# Nanobody design against an HPt domain-containing protein

The target is an HPt domain-containing protein from Gammaproteobacteria.

Target sequence: MRTFDLTAALGDRANQPEISRLLVAQLMTSNNEDTRKLRRAQEREQTQELNELAHRLAGMASLIHAHAVERACHQLEIACGESSVRKLADAVDDLVTALGELQCELHDWMTMTAPQGTAKS

Starting nanobody, numbered sequentially along the chain: QVQLQESGGGLVQAGGSLRLSCAASGRTSGVKVRAWFRQTPGKEREFVAAIFLLTGNTLYADSVKGRLTISRGNAKNTVSLQMNVLKPDDTAVYYCAALDIDGGRVDLYWGQGTQVTVSS

A model of the two together, with the target as the first chain:
Amino acid sequence: MRTFDLTAALGDRANQPEISRLLVAQLMTSNNEDTRKLRRAQEREQTQELNELAHRLAGMASLIHAHAVERACHQLEIACGESSVRKLADAVDDLVTALGELQCELHDWMTMTAPQGTAKS
Amino acid sequence: QVQLQESGGGLVQAGGSLRLSCAASGRTSGVKVRAWFRQTPGKEREFVAAIFLLTGNTLYADSVKGRLTISRGNAKNTVSLQMNVLKPDDTAVYYCAALDIDGGRVDLYWGQGTQVTVSS
């Protein structure tokens, strides 16, 4: 069972594997970038940036029904409104972990659906 | 609302080169990926190449690696496909595409296509 749903984002177009692969590749690229931004904002104690990243990532997670990432984004937004450095760090760690798990699943999906090309098999 | 227009197709002998271009107009601010696909009669549209606009990273179908190169063009909102060492199997209608991710929706736009014919 996948923890994301491409039909939620693409509707009937999800049945076209080349279209789905473009979306997945874009998501993997942007999620890698956002993971780096999360760690950098954490290191620099930039709570406003962490909140903005969590909001954007929640939108992506909702688009593909990535519920674990969505929950982690919500918890980070809550932690950004609190005065606890420890709760904030824990929420960032949880979100990075959820993103890492999603990235593995997206990568596996890309591998299993790799272009068949004009293979001479 | 993105409009795409391909140009640069034509007839070329095997081993030759062509450069395709695709201009985008309209609301392009949400476009994250530009791509080329191709289609021969009786077959489904086949992925050729993509460029991811945030990073500049590229992705290619195995059948075209090393021969075709996608890049940003000289004009704003333009991408190009440099096609070298062309083979008769590359004969197809080439379509450019744009993947627009704007908030809560994903939209995919296509151009009208340009014919590439590679003769032996």

All structures and outcomes here come from computation, not from measurement.

1. What happens if the binder takes two mutations, Ala35 to Tyr in CDR1 and Phe52 to Leu in CDR2? Ala35 only grazes target Leu22, while Phe52 rests against target Ala25 and Gln26. Result: The modelled interface deteriorates, and the starting design remains the baseline. The variant cannot be placed reliably on the target, so neither mutation can be singled out.

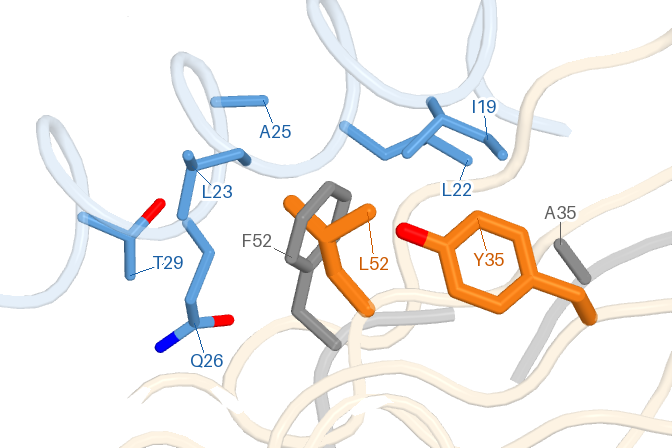
Binder Ala35 to Tyr and Phe52 to Leu near target Leu22, Ala25 and Gln26, with old side chains gray, new ones orange and target residues blue. Here and below, any dashes link polar atoms that lie close in one sampled model; the discussion ignores those that don't recur across predictions.

2. How does Phe52 to Trp fare on its own? It enlarges the binder ring that lies against target Ala25 and Gln26. Result: The variant is inferior by the score and is dropped. No dependable binding arrangement emerges; perhaps the larger ring fits this helical surface less well.

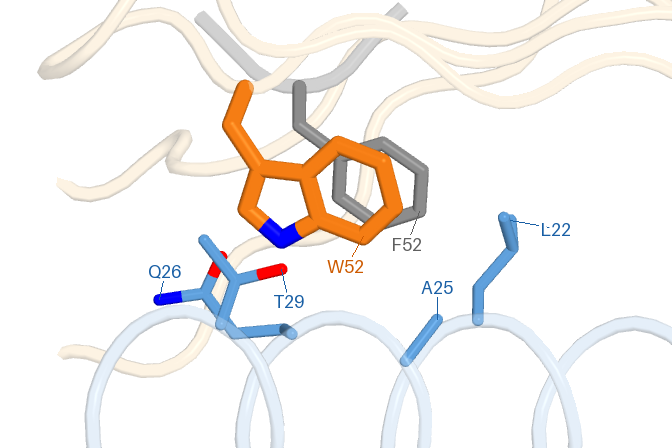
Binder Phe52 to Trp, with target Leu22, Ala25, Gln26 and Thr29.

3. What does Val33 to Ile do in CDR1? The binder's valine touches target Gln26, and isoleucine adds one carbon. Result: The modelled interface deteriorates, so valine stays. The variant's placement is uncertain, though extra hydrocarbon may be a poor match for a polar glutamine.

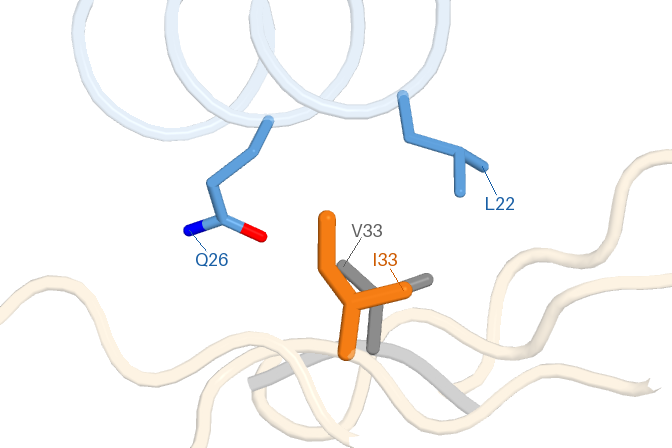
Binder Val33 to Ile beside target Leu22 and Gln26.

4. What follows from pairing Ala50 to Met in CDR2 with Val106 to Ala in CDR3? Ala50 brushes target Leu22, while Val106 sits against target Leu10 and Leu63 and makes a backbone hydrogen bond to Arg13. Result: By the score, the pair is inferior to the baseline and is set aside. Without a trustworthy model of the complex, the contacts cannot say why.

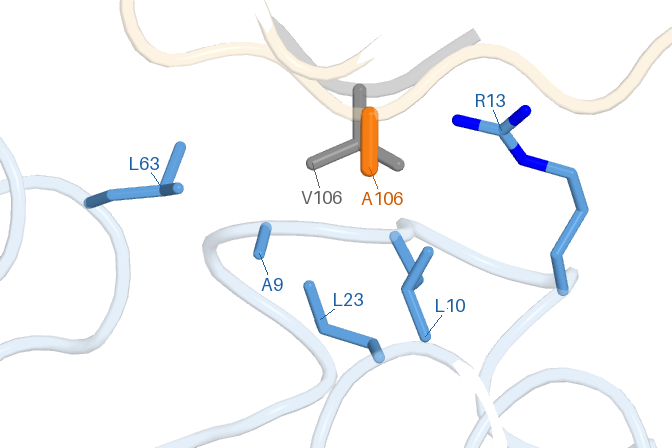
Binder Val106 to Ala, overlaid on the earlier design's pose, with target Leu10, Arg13 and Leu63.

5. What about Val33 to Ser? This puts a small hydroxyl-bearing side chain where the binder's valine meets target Gln26. Result: The modelled interface improves, and the variant becomes the baseline. Ser33 hydrogen-bonds to Gln26, binder Phe52 gains contact with target Leu22 and Thr29, and binder Leu99 reaches Gln26. Taken with the isoleucine trial, this suggests that the glutamine's amide prefers a small polar partner, which may also let neighboring side chains settle closer.

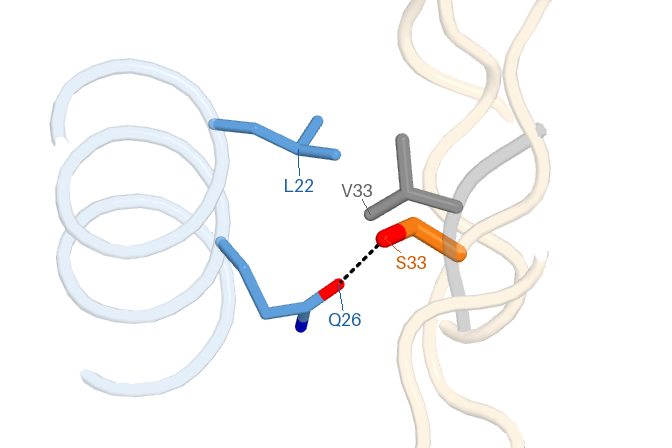
Binder Val33 to Ser beside target Leu22 and Gln26.

6. How does the design respond to Leu108 to Val in CDR3? The binder's leucine leans on target Ile19. Result: The modelled interface deteriorates sharply, and leucine is kept. The variant has no reliable placement, but a shorter side chain may cover this hydrophobic spot less well.

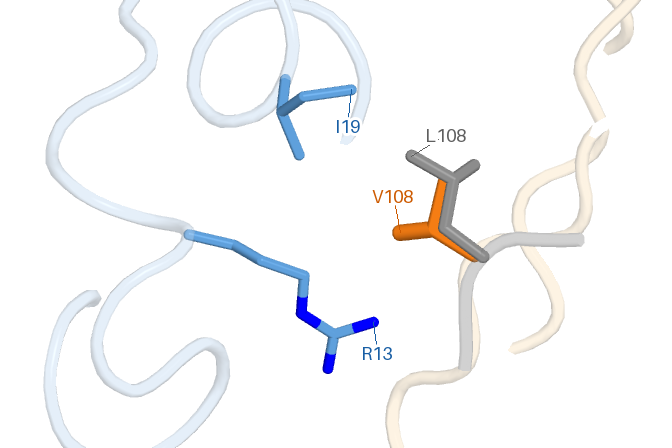
Binder Leu108 to Val, with target Arg13 and Ile19.

7. What if Phe52 to Trp comes together with Val106 to Leu? Binder Phe52 now spans target Leu22, Ala25, Gln26 and Thr29, while Val106 contacts target Leu10 and Leu63 and has its backbone bond to Arg13. Result: This variant is far inferior by the score, and the baseline stands. Both side chains grow, so crowding is plausible, but the complex is too uncertain to blame either.

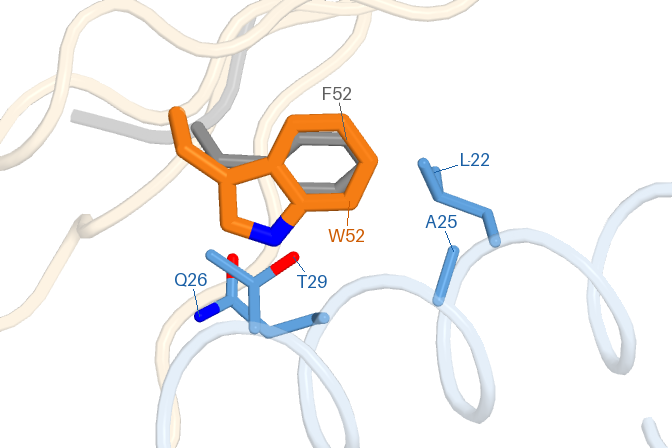
Binder Phe52 to Trp, overlaid on the earlier design's pose, with target Leu22, Ala25, Gln26 and Thr29.

8. What difference does Phe52 to Tyr make? It adds a hydroxyl to the binder ring covering target Leu22, Ala25, Gln26 and Thr29. Result: The modelled interface deteriorates greatly, so phenylalanine remains. There is no credible bound structure to inspect. One possibility is that the site has neither room nor a hydrogen-bond partner for the hydroxyl.

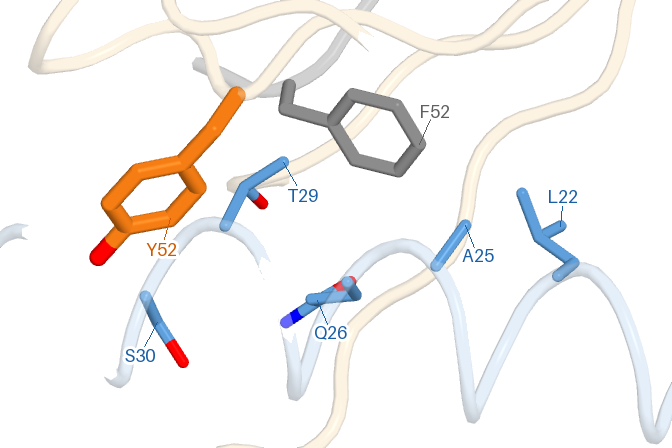
Binder Phe52 to Tyr among target Leu22, Ala25, Gln26, Thr29 and Ser30.

9. How do two aromatic mutations in CDR3 fare, Leu99 to Phe and Arg105 to Tyr? Binder Leu99 nestles against target Leu22, Leu23 and Gln26, whereas Arg105 hardly reaches target Leu63. Result: The pair is far inferior by the score and is discarded. Its position on the target is unresolved. Leu99 has more contacts to disturb, but this trial does not separate the two mutations.

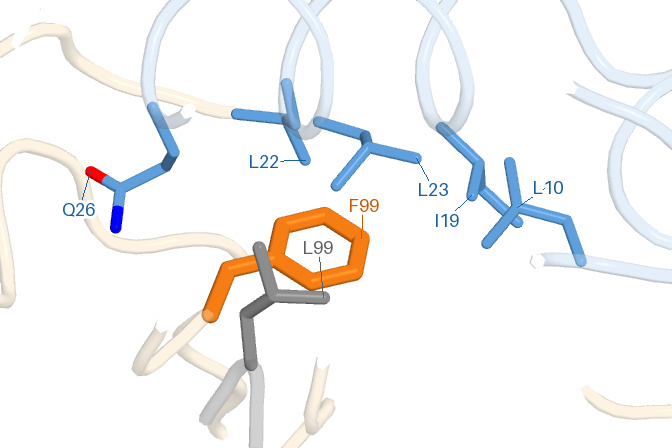
Binder Leu99 to Phe, with target Ile19, Leu22, Leu23 and Gln26.

10. What comes of Thr55 to Gln in CDR2 plus Gly103 to Asp in CDR3? Binder Thr55 touches target Thr29, and Gly103 has no lasting contact with the target. Result: The variant is superior by the score, and both mutations enter the baseline. Gln55 keeps Thr29 and extends to target Glu33, while Asp103 still has no steady partner. Glutamine's longer reach is a plausible contribution, although neither mutation is tested alone.

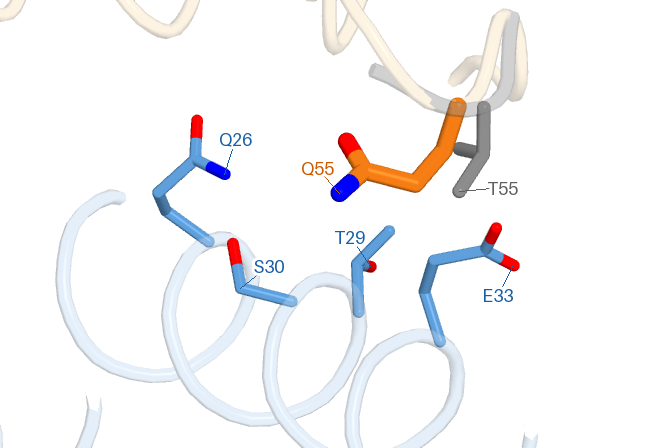
Binder Thr55 to Gln, with target Gln26, Thr29, Ser30 and Glu33.

11. What is the effect of Val106 to Ile? The binder's valine lies against target Leu10 and Leu63, with a backbone hydrogen bond to Arg13. Result: The modelled interface deteriorates, and valine is retained. Isoleucine contacts target Leu23 and Leu63 but gives up Leu10 and the Arg13 bond. The extra carbon may nudge the loop out of position, showing how a side-chain mutation can cost a backbone interaction.

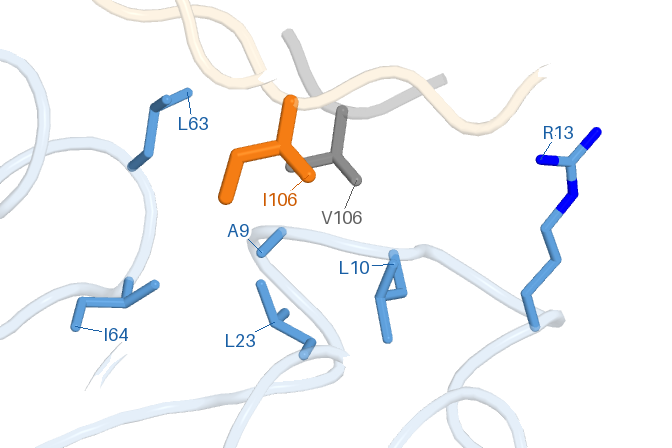
Binder Val106 to Ile among target Leu10, Arg13, Leu23 and Leu63.

12. What happens with Leu54 to Glu in CDR2? The binder's leucine makes only glancing contact with target Lys37. Result: The modelled interface improves greatly, and Glu54 joins the baseline. It forms salt bridges with target Lys37 and Arg56, and the likely reason for the gain is that a carboxylate complements two positive charges that leucine cannot use. Elsewhere, binder Gln55 gains a hydrogen bond to target Gln26, and binder Val106 and Leu108 pick up target Ile19 and Glu18, respectively.

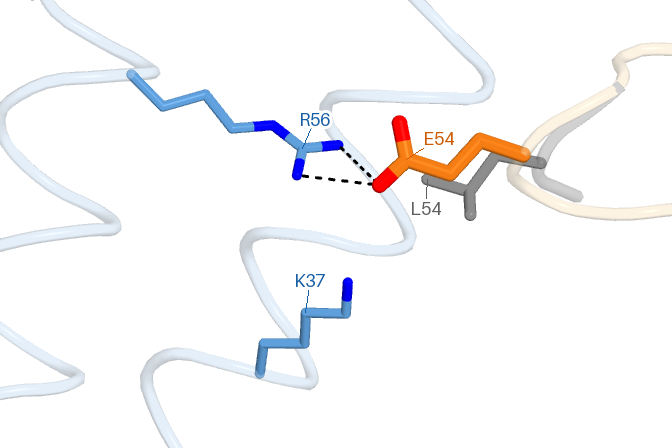
Binder Leu54 to Glu, with target Lys37 and Arg56.

13. What does Ile101 to Val do in CDR3? In the baseline, this binder isoleucine just skims target Leu23, Gln26 and Leu63. Result: By the score the variant is far inferior, so isoleucine stays. Valine skims the same residues, leaving no local explanation. However, binder Gln55 loses its hydrogen bond to target Gln26, Val106 its contact with target Ile19, and Asp107 its salt bridge with target Arg13. Ile101 may therefore help hold other binder residues in place.

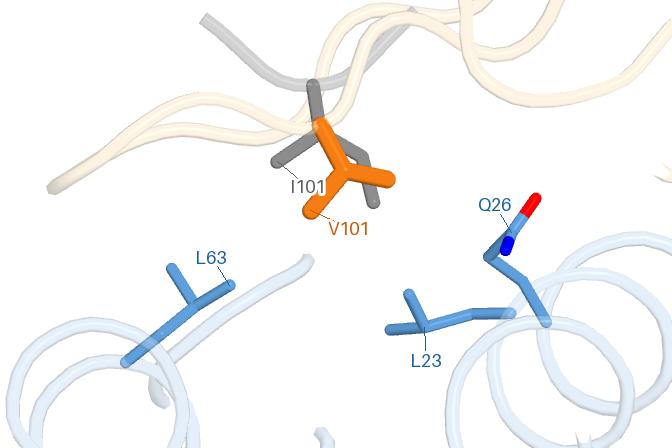
Binder Ile101 to Val near target Leu23, Gln26 and Leu63.

14. How do Asn57 to Asp and Leu59 to Ile fare together in CDR2? These binder residues lightly touch target Thr29 and Ala25, respectively. Result: The modelled interface is essentially unchanged by the score, and neither mutation is carried forward. Asp57 sits more firmly against Thr29, while Ile59 remains marginal at Ala25. Both positions may be tolerant, although opposing effects could also cancel.

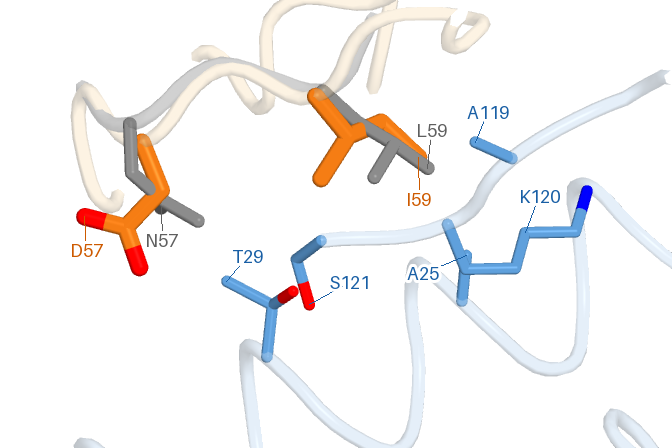
Binder Asn57 to Asp and Leu59 to Ile, with target Ala25, Thr29 and Lys120.

15. What about Gln55 to Ser? The binder's glutamine hydrogen-bonds to target Gln26 and Ser30 and lies along Thr29 and Glu33. Result: The modelled interface deteriorates markedly, and glutamine is kept. Serine contacts Glu33 and makes a backbone hydrogen bond to it, but seems too short to span the other partners. Binder Val106 also loses target Ile19, and binder Leu108 and Trp110 lose target Glu18.

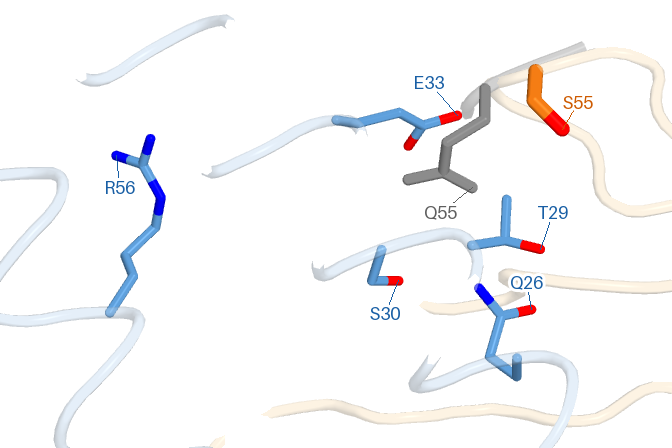
Binder Gln55 to Ser, with target Gln26, Thr29, Ser30 and Glu33.

16. What if Gln55 to Ser is combined with Leu108 to Val? Binder Gln55 engages target Gln26, Thr29, Ser30 and Glu33, while Leu108 rests on target Glu18 and Ile19. Result: The combination is far inferior by the score and is not adopted. The binder shifts on the target, leaving Ser55 without a steady contact and Val108 against target Ile19 and Leu22. Binder Val106 loses target Ile19 and Leu23. Each mutation has been unfavorable alone, so both shortened side chains probably contribute.

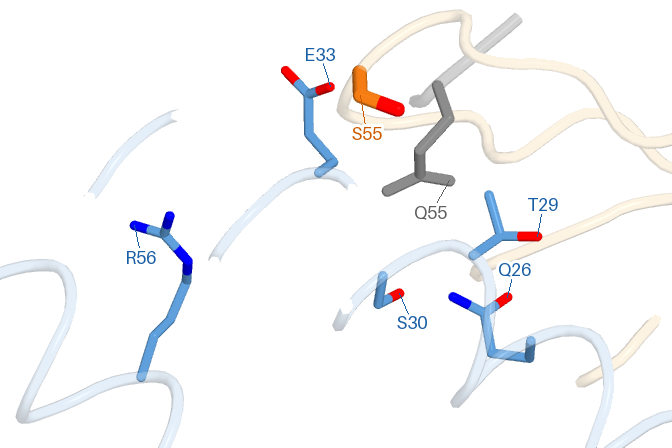
Binder Gln55 to Ser in the double variant, with target Gln26, Thr29, Ser30 and Glu33.

17. How does Val106 to Tyr turn out? The binder's valine now contacts target Leu10, Ile19, Leu23 and Leu63 and keeps its backbone bond to Arg13. Result: The modelled interface deteriorates severely, and the baseline holds. Tyrosine touches target Ala9 and Leu23 only. Binder framework residue Phe47 gains packing and a backbone hydrogen bond with target Glu18, but binder Gln55 loses both hydrogen bonds and Asp107 loses its salt bridge. As with isoleucine, the side chain appears too large to sit where valine does.

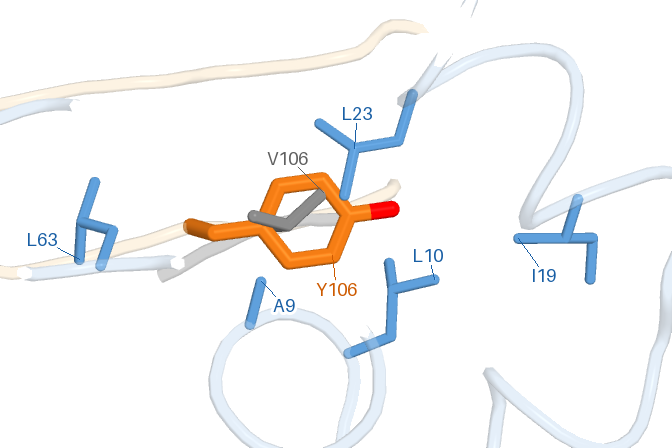
Binder Val106 to Tyr among target Ala9, Leu10, Ile19, Leu23 and Leu63.

The best design overall carries Val33 to Ser, Leu54 to Glu, Thr55 to Gln and Gly103 to Asp. It is far superior to the start by the score, and its interface is predicted with confidence.

Final nanobody: QVQLQESGGGLVQAGGSLRLSCAASGRTSGVKSRAWFRQTPGKEREFVAAIFLEQGNTLYADSVKGRLTISRGNAKNTVSLQMNVLKPDDTAVYYCAALDIDDGRVDLYWGQGTQVTVSS

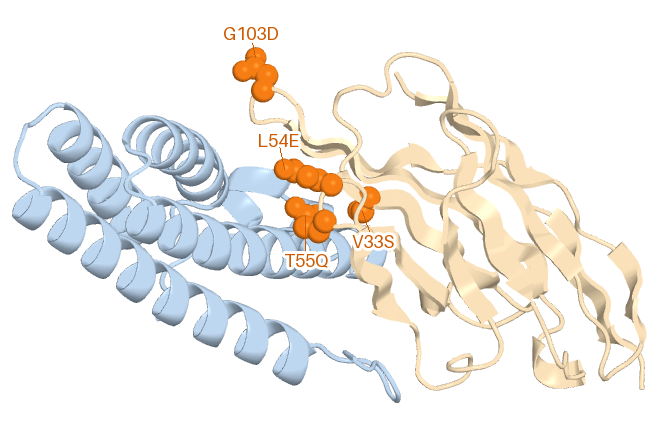
The whole final complex, with the target pale blue, the binder pale orange and side chains that differ from the start as orange spheres.

What, then, does this target want from a binder? The predictions favor polar side chains of suitable length and charge opposite its polar surface. That means a small hydrogen-bonding Ser33 for target Gln26, a long Gln55 reaching target Gln26 and Ser30, an acidic Glu54 for target Lys37 and Arg56, and Asp107 for target Arg13. Binder Asp103 comes along without a demonstrated role.

For packing, the predictions favor keeping Phe52 over target Ala25, Gln26 and Thr29, Leu99 against target Leu22 and Leu23, a compact Val106 among target Leu10, Ile19, Leu23 and Leu63, and Leu108 on target Glu18 and Ile19. Framework Phe37 and Trp110 add contacts with target Glu18, though neither is varied. In the binder, the predictions argue against enlarging positions 33, 52 or 106 and against shortening Gln55, Leu108 or even the lightly contacting Ile101.